User: What surface of the target does this nanobody cover? The target is a bacterial Ig-like domain-containing protein from Micromonosporaceae.

Target: MEKGSLWSDGSIEVAGTDVSESTVTLKAEADLTALDLTIRVVMTPGLGDQGATHDVTGGAITATVERRSGALLYHFVLREGTTLPAGTYRFTARYGHDGAGRDATDDTYEAFATDADRRRPHVYGNFDVTD

Starting nanobody: QVQLQESGGGLVQPGGSLRLSCAASGRIYNILSMSWFRQAPGKEREFVATANASTDFTFYADSVQGRFTVSRDNAKNTVYLQMNSLKPEDTAVYYCAIVGLNDGGKVYEYWGQGTQVTVSS

Backbone model:
Amino acid sequence: MEKGSLWSDGSIEVAGTDVSESTVTLKAEADLTALDLTIRVVMTPGLGDQGATHDVTGGAITATVERRSGALLYHFVLREGTTLPAGTYRFTARYGHDGAGRDATDDTYEAFATDADRRRPHVYGNFDVTD
Amino acid sequence: QVQLQESGGGLVQPGGSLRLSCAASGRIYNILSMSWFRQAPGKEREFVATANASTDFTFYADSVQGRFTVSRDNAKNTVYLQMNSLKPEDTAVYYCAIVGLNDGGKVYEYWGQGTQVTVSS
């Protein structure tokens, strides 16, 4: 998805018979002064968090995971007072599940940002599974 | 079909307050967020505020930060915009927008018809 200075894509990599990774790729055309990304992984049998990771350096992202509203919520927030330079960044939720073929149809992502030109791009979508 | 209906607009003096409401009819599966936008005559539509449906996250335009509050009433299936310390520059048509899944699992953005807010000096 593309909106203003922000482009996004959601993908799922099956890392094993019972483990998957959902990655949101964000491409920022301008520096960001605020970012709030949520990856929502809907509860399915055996679902369990195995970590949140990202490729942002310098400790600029606070990542949290909580179970709420029938989902695992992976929340990535740019720390107040920090600037994320224009570039491409990946944010990953890793989770276990019962068996192959977990249904990811209802999984979503949503991101809100403020860029250096004070624009407020808003991107969202589903996840496409890759093999 | 989902329809959004805004209400609570009107005429108010500077410094006054209004509370806008937005109610969805029909089915939106797995709502992600509910947002408010506004459009003044001769200007582009601009973002005002958003509430995440699954977390406590809210997000505001700089021009309304500290004066406007977005909230949700799950029992009434309604989102609100409390507008305090209103200024003439807040005069606009206010639109509700909801992002959610359709019955095919695709993310869709639904829009209301708008409600007029006029702040006269």
């Amino acid at each position: 998805m593309e909106k203003g200075s922000l482009w996004s894509d959601g993908s799922i990599e099956v890392a094993g018979t019972d483990v998957s990774e959902s990655t949101v790729t964000l491409k920022a055309e301008a520096d960001l002064t605020a970012l709030d990304l949520t990856i929502r992984v809907v509860m399915t049998p055996g679902l369990g968090d195995q970590g949140a990771t990202h490729d942002v350096t310098g400790g600029a992202i606070t990542a949290t995971v909580e179970r709420r509203s029938g989902a695992l919520l992976y929340h990535f927030v740019l720390r107040e007072g920090t600037t994320l330079p224009a570039g491409t960044y990946r944010f990953t939720a890793r989770y276990g599940h019962d068996g192959a073929g977990r249904d990811a149809t209802d999984d979503t992502y949503e991101a809100f940002a403020t860029d250096a030109d004070r624009r407020r791009p808003h991107v969202y979508g589903n996840f496409d599974v890759t093999d | 079909q989902v329809q959004l209906q805004e209400s609570g607009g009107g005429l108010v003096q500077p410094g006054g307050s209004l509370r806008l409401s937005c109610a969805a009819s029909g089915r939106i599966y797995n709502i992600l967020s509910m947002s408010w936008f506004r459009q003044a005559p001769g200007k582009e539509r601009e973002f005002v505020a958003t509430a995440n449906a699954s977390t406590d996250f809210t997000f505001y335009a700089d021009s309304v930060q500290g004066r406007f509050t977005v909230s949700r009433d799950n029992a009434k299936n309604t989102v609100y915009l409390q507008m305090n310390s209103l200024k003439p520059e807040d005069t606009a048509v206010y639109y509700c927008a909801i992002v959610g899944l359709n019955d095919g699992g695709k993310v869709y953005e639904y829009w209301g018809q708008g409600t007029q807010v006029t702040v006269s000096s």

Advisor: It covers a face of strands and adjoining loops, where target F112 and Y124 lie among charged residues such as E110, R68 and R120. Every structure and outcome here is a computed prediction, not a measurement. Numbering runs sequentially along each chain, without an antibody scheme. Mutations are always in the binder, and each variant is compared with the reference, the best design so far.

User: How do S54L and E109R change affinity?

Advisor: They probably raise it, and both carry forward. In CDR2, leucine keeps serine's contact with target L73 and backbone hydrogen bond to R68, and also reaches R40. In CDR3, arginine still lies against target Y124 and adds a hydrogen bond to H122, despite nearing the positive K3. Either mutation could be responsible.

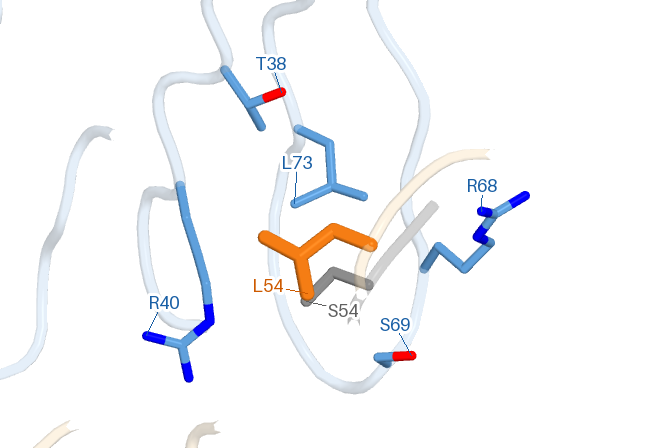
S54L is shown near target R40, R68 and L73, with the old side chain gray, the new one orange and target residues blue. The close-ups each come from a single predicted structure, whose polar contacts are dashed; only those that persist from model to model count as bonds in the text.

User: What do F59L and K106R do to binding?

Advisor: They strengthen predicted binding and join the reference. CDR2 position 59 trades target A113 for F112 and R120, while CDR3 position 106 only grazes target N126 either way. Leucine may fit better here, but its effect is not isolated.

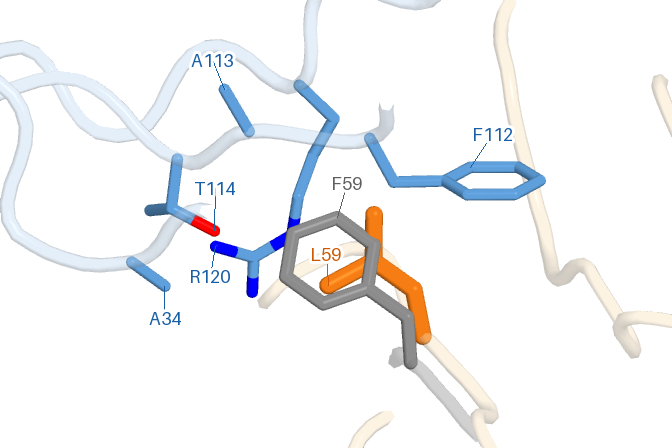
F59L is shown with target F112, A113 and R120.

User: Would F57H help or hurt the interaction?

Advisor: It is predicted to hurt. This CDR2 phenylalanine rests against target D36 and F112, whereas histidine leaves both for H75. The smaller, more polar ring may cover that patch less well.

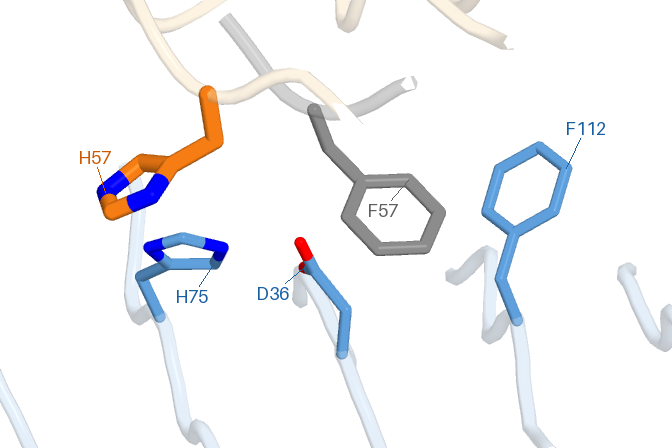
F57H is shown with target D36, H75 and F112.

User: Where does a variant with L101R and V107Y stand against the reference?

Advisor: Far behind in predicted binding. In the reference's CDR3, L101 touches target D106 and T108, while V107 sits against target T108, Y124 and G125 and makes a backbone hydrogen bond to N126. The variant cannot be placed reliably, so crowding by the larger side chains is only a guess.

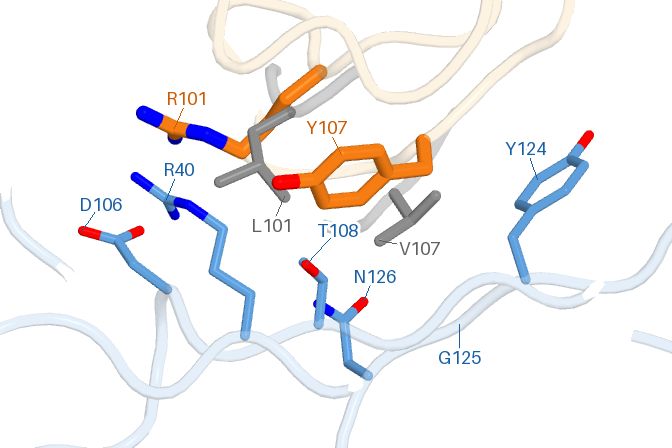
L101R and V107Y are shown with target D106, T108 and Y124.

User: How does G105H change affinity?

Advisor: It probably raises it, and histidine is kept. Glycine at this CDR3 position offers only a backbone hydrogen bond to target N126. Histidine retains that, lies against target T105 and D106, and hydrogen-bonds to D106. A polar ring plausibly suits this acidic loop.

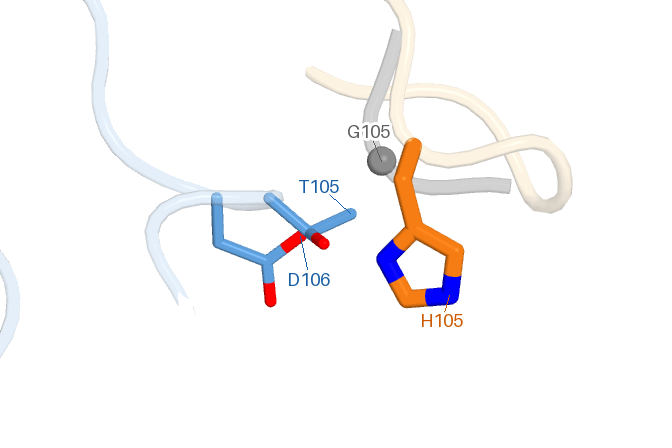
G105H is shown with target T105 and D106.

User: What do L32I and L54H do to binding?

Advisor: They sharply weaken modelled binding. In CDR1, isoleucine meets target T108 and E110 as leucine does. Histidine 54 keeps target R40 and makes a backbone hydrogen bond to R68, but loses L73. Binder D56 also loses its salt bridge to target R68. A disturbed CDR2 may be the cost, though isoleucine could contribute.

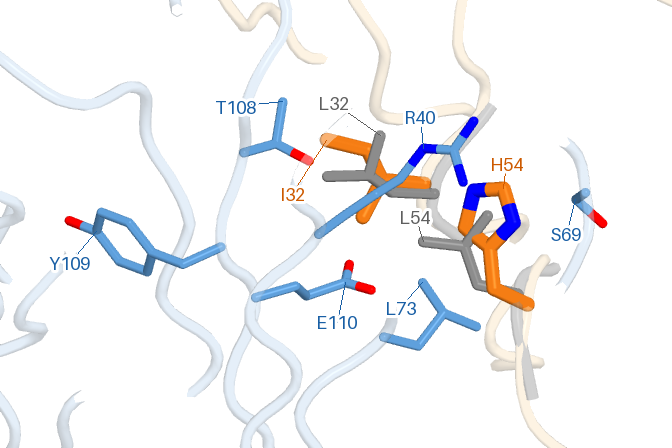
L32I and L54H are shown with target R40, L73, T108 and E110.

User: Would H105R help or hurt?

Advisor: It is expected to hurt. Arginine keeps the contacts with target T105 and N126, and replaces histidine's packing and hydrogen bond at D106 with salt bridges to D103 and D106. Binder R106 meanwhile slips off target N126. Fit may matter more here than complementary charge.

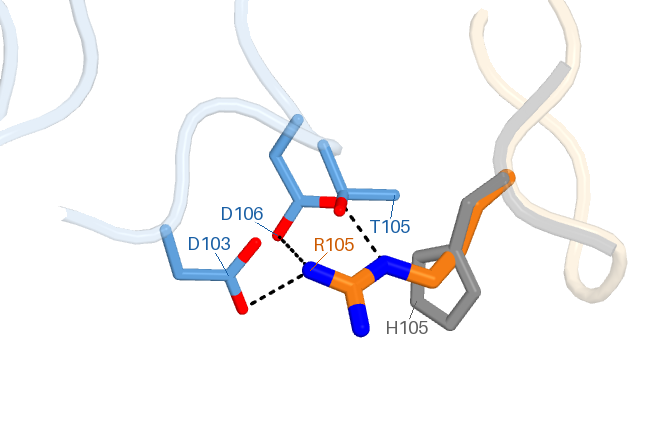
H105R is shown with target D103, T105 and D106.

User: Where does F57N with H105L stand?

Advisor: Far behind the reference, by prediction. Asparagine 57 loses target F112 and only brushes D36. Leucine 105 keeps target T105 and N126, but its side chain cannot hydrogen-bond to D106. Both losses may count.

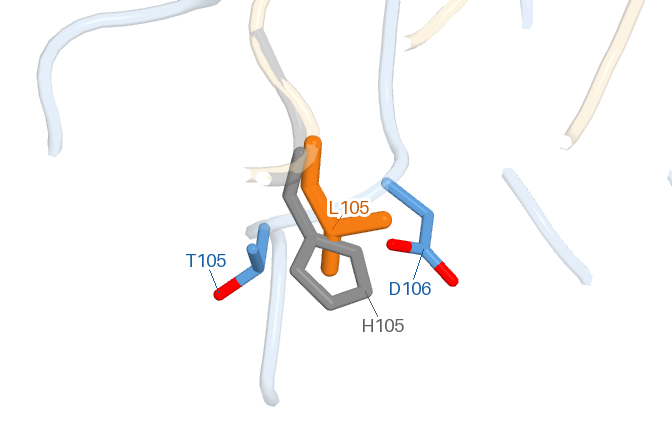
H105L is shown with target T105 and D106.

User: How do N52L and F57Y change affinity?

Advisor: They probably lower it greatly. CDR2 position 52 skims target T38, E110 and F112 before and after. Tyrosine 57 gains a hydrogen bond to target D36 but leaves F112, while binder L59 shifts from target R120 to F112. The hydroxyl may reposition the ring, but the blame cannot be divided.

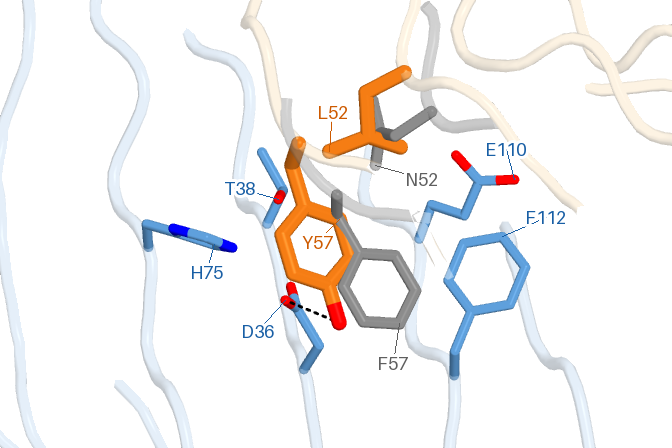
N52L and F57Y are shown with target D36, T38 and F112.

User: What does Y29L do to binding?

Advisor: It strengthens predicted binding and enters the reference. Neither residue at this CDR1 position touches the target consistently, and binder L32, L101 and H105 each lose some packing. The contacts do not explain the gain.

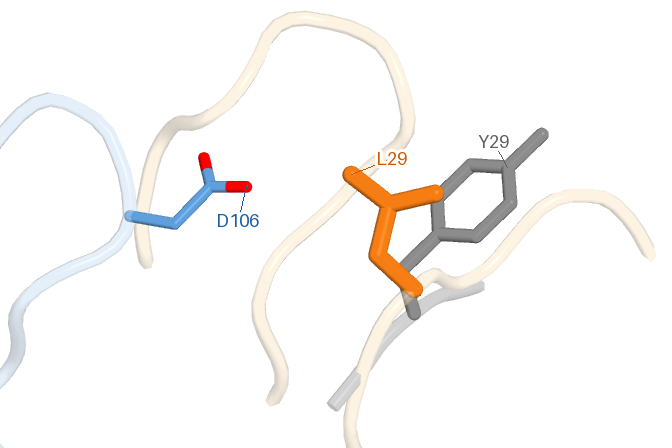
Y29L is shown with target D106.

User: Would L59F help or hurt?

Advisor: Neither, really, in the predictions, so leucine stays. Phenylalanine exchanges target R120 for D36 and F112, while binder F57 loses F112. The neighboring rings may simply trade coverage of one patch.

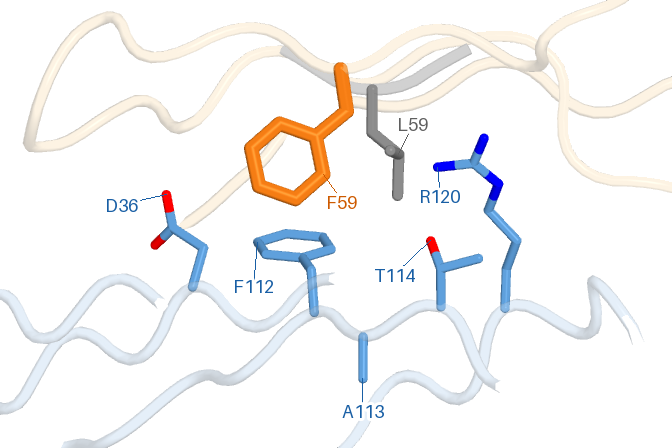
L59F is shown with target D36, F112 and R120.

User: Where does the S33H variant stand?

Advisor: Far behind in computed binding. This CDR1 serine hydrogen-bonds to target E110 and touches F112. Histidine keeps the bond but leaves F112 for target H122 and Y124. Elsewhere, binder F47 loses target R120 and binder D56 loses its salt bridge, suggesting that the bulkier residue shifts the whole nanobody.

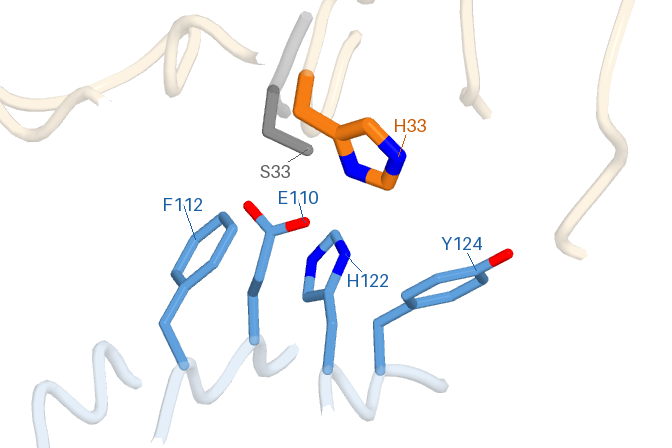
S33H is shown with target E110, F112, H122 and Y124.

User: How do F57S and L59F change affinity?

Advisor: They probably leave it about unchanged, and the reference stands. Serine 57 gives up target F112 and scarcely reaches D36 and H75, while phenylalanine 59 takes up target D36 in place of leucine's R120. Since L59F alone is neutral, its ring may compensate for the one removed, though F57S alone is untested.

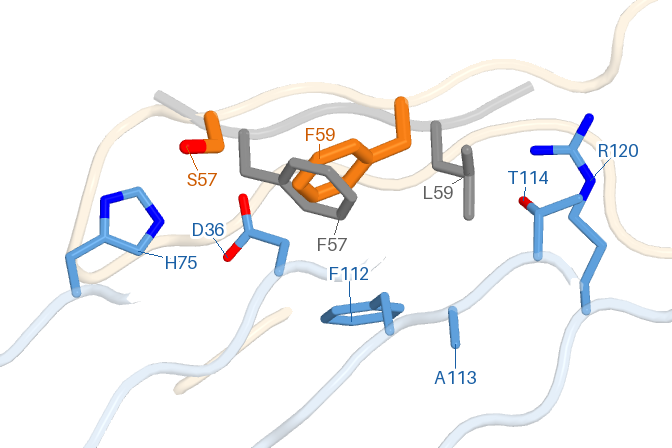
F57S and L59F are shown with target D36, H75, F112 and R120.

User: What do R106Y and V107L do to binding?

Advisor: They greatly weaken predicted binding. Tyrosine loses arginine's contact with target N126. Leucine covers target T108, Y124 and G125 as valine does, but binder positions 105 and 107 both lose their backbone hydrogen bonds to N126. The pair may pull CDR3 out of alignment.

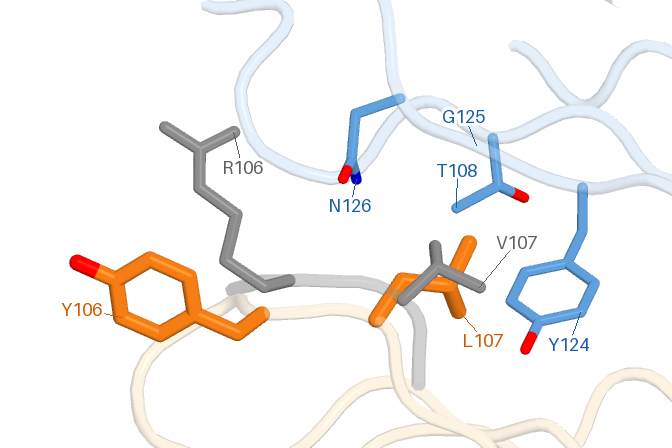
R106Y and V107L are shown with target T108, Y124 and N126.

User: Would L32F with R109E help or hurt?

Advisor: It is predicted to hurt badly. In the reference, binder L32 touches target T108, and binder R109 engages target H122 and Y124. No dependable arrangement emerges for the variant, so its contacts offer no explanation. The starting design accommodates glutamate 109, which casts some suspicion on the bulky phenylalanine.

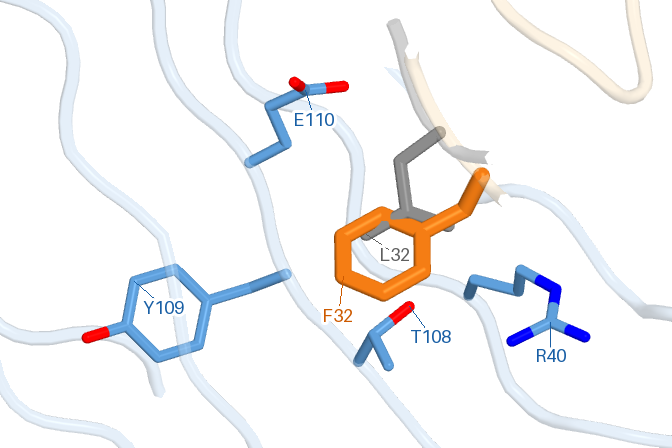
L32F is shown with target R40, T108 and E110.

User: Where does N52S with L59F stand?

Advisor: About level in predicted binding, so neither is kept. Serine loses asparagine's faint contacts, and phenylalanine only grazes target A113, T114 and R120, where leucine rests on R120. Binder Y60 loses its backbone hydrogen bond to target R120, while binder L32 regains target E110, perhaps offsetting that.

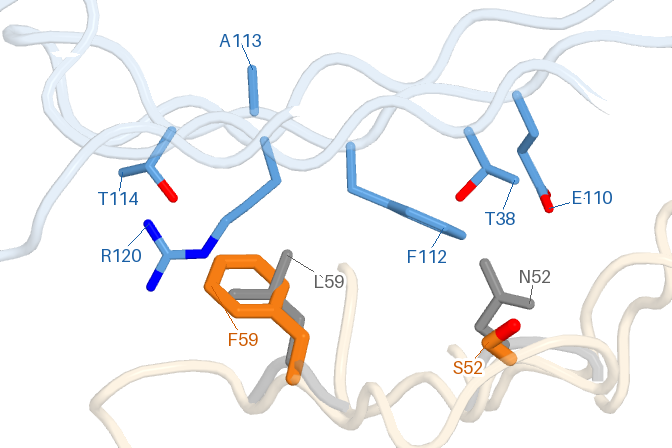
N52S and L59F are shown with target T38, F112 and R120.

User: Which design is best overall?

Advisor: The one carrying Y29L, S54L, F59L, G105H, K106R and E109R. It is predicted to bind far better than the start, with a confidently modelled interface.

Sequence: QVQLQESGGGLVQPGGSLRLSCAASGRILNILSMSWFRQAPGKEREFVATANALTDFTLYADSVQGRFTVSRDNAKNTVYLQMNSLKPEDTAVYYCAIVGLNDGHRVYRYWGQGTQVTVSS

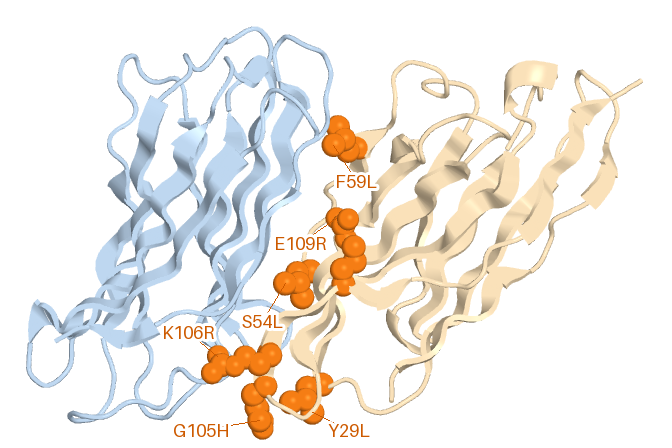
The final complex is shown with the target pale blue, the binder pale orange and the changed side chains as orange spheres.

User: What does this target want from a binder?

Advisor: The predictions favor small, polar S33 against target E110 and F112, with a phenylalanine nearby at binder position 57 or 59. They favor aliphatic side chains at binder L32 by target T108, L54 by target R40 and L73, and V107 by target Y124, though those preferences come from paired mutations. Binder L29 is favored for reasons the contacts leave open.

Polar contacts complete the interface: binder H105 hydrogen-bonds to target D106, binder R109 to target H122, and the CDR3 backbone to target N126. The binder's acidic D56 pairs with target R68, and its D62 with target R118 and R120.

The predictions argue against histidine at binder position 33 or 57 and arginine at 105. Less directly, they disfavor extra bulk at 32 or 107. A new hydrogen bond or salt bridge is not expected to guarantee a gain when existing packing is lost.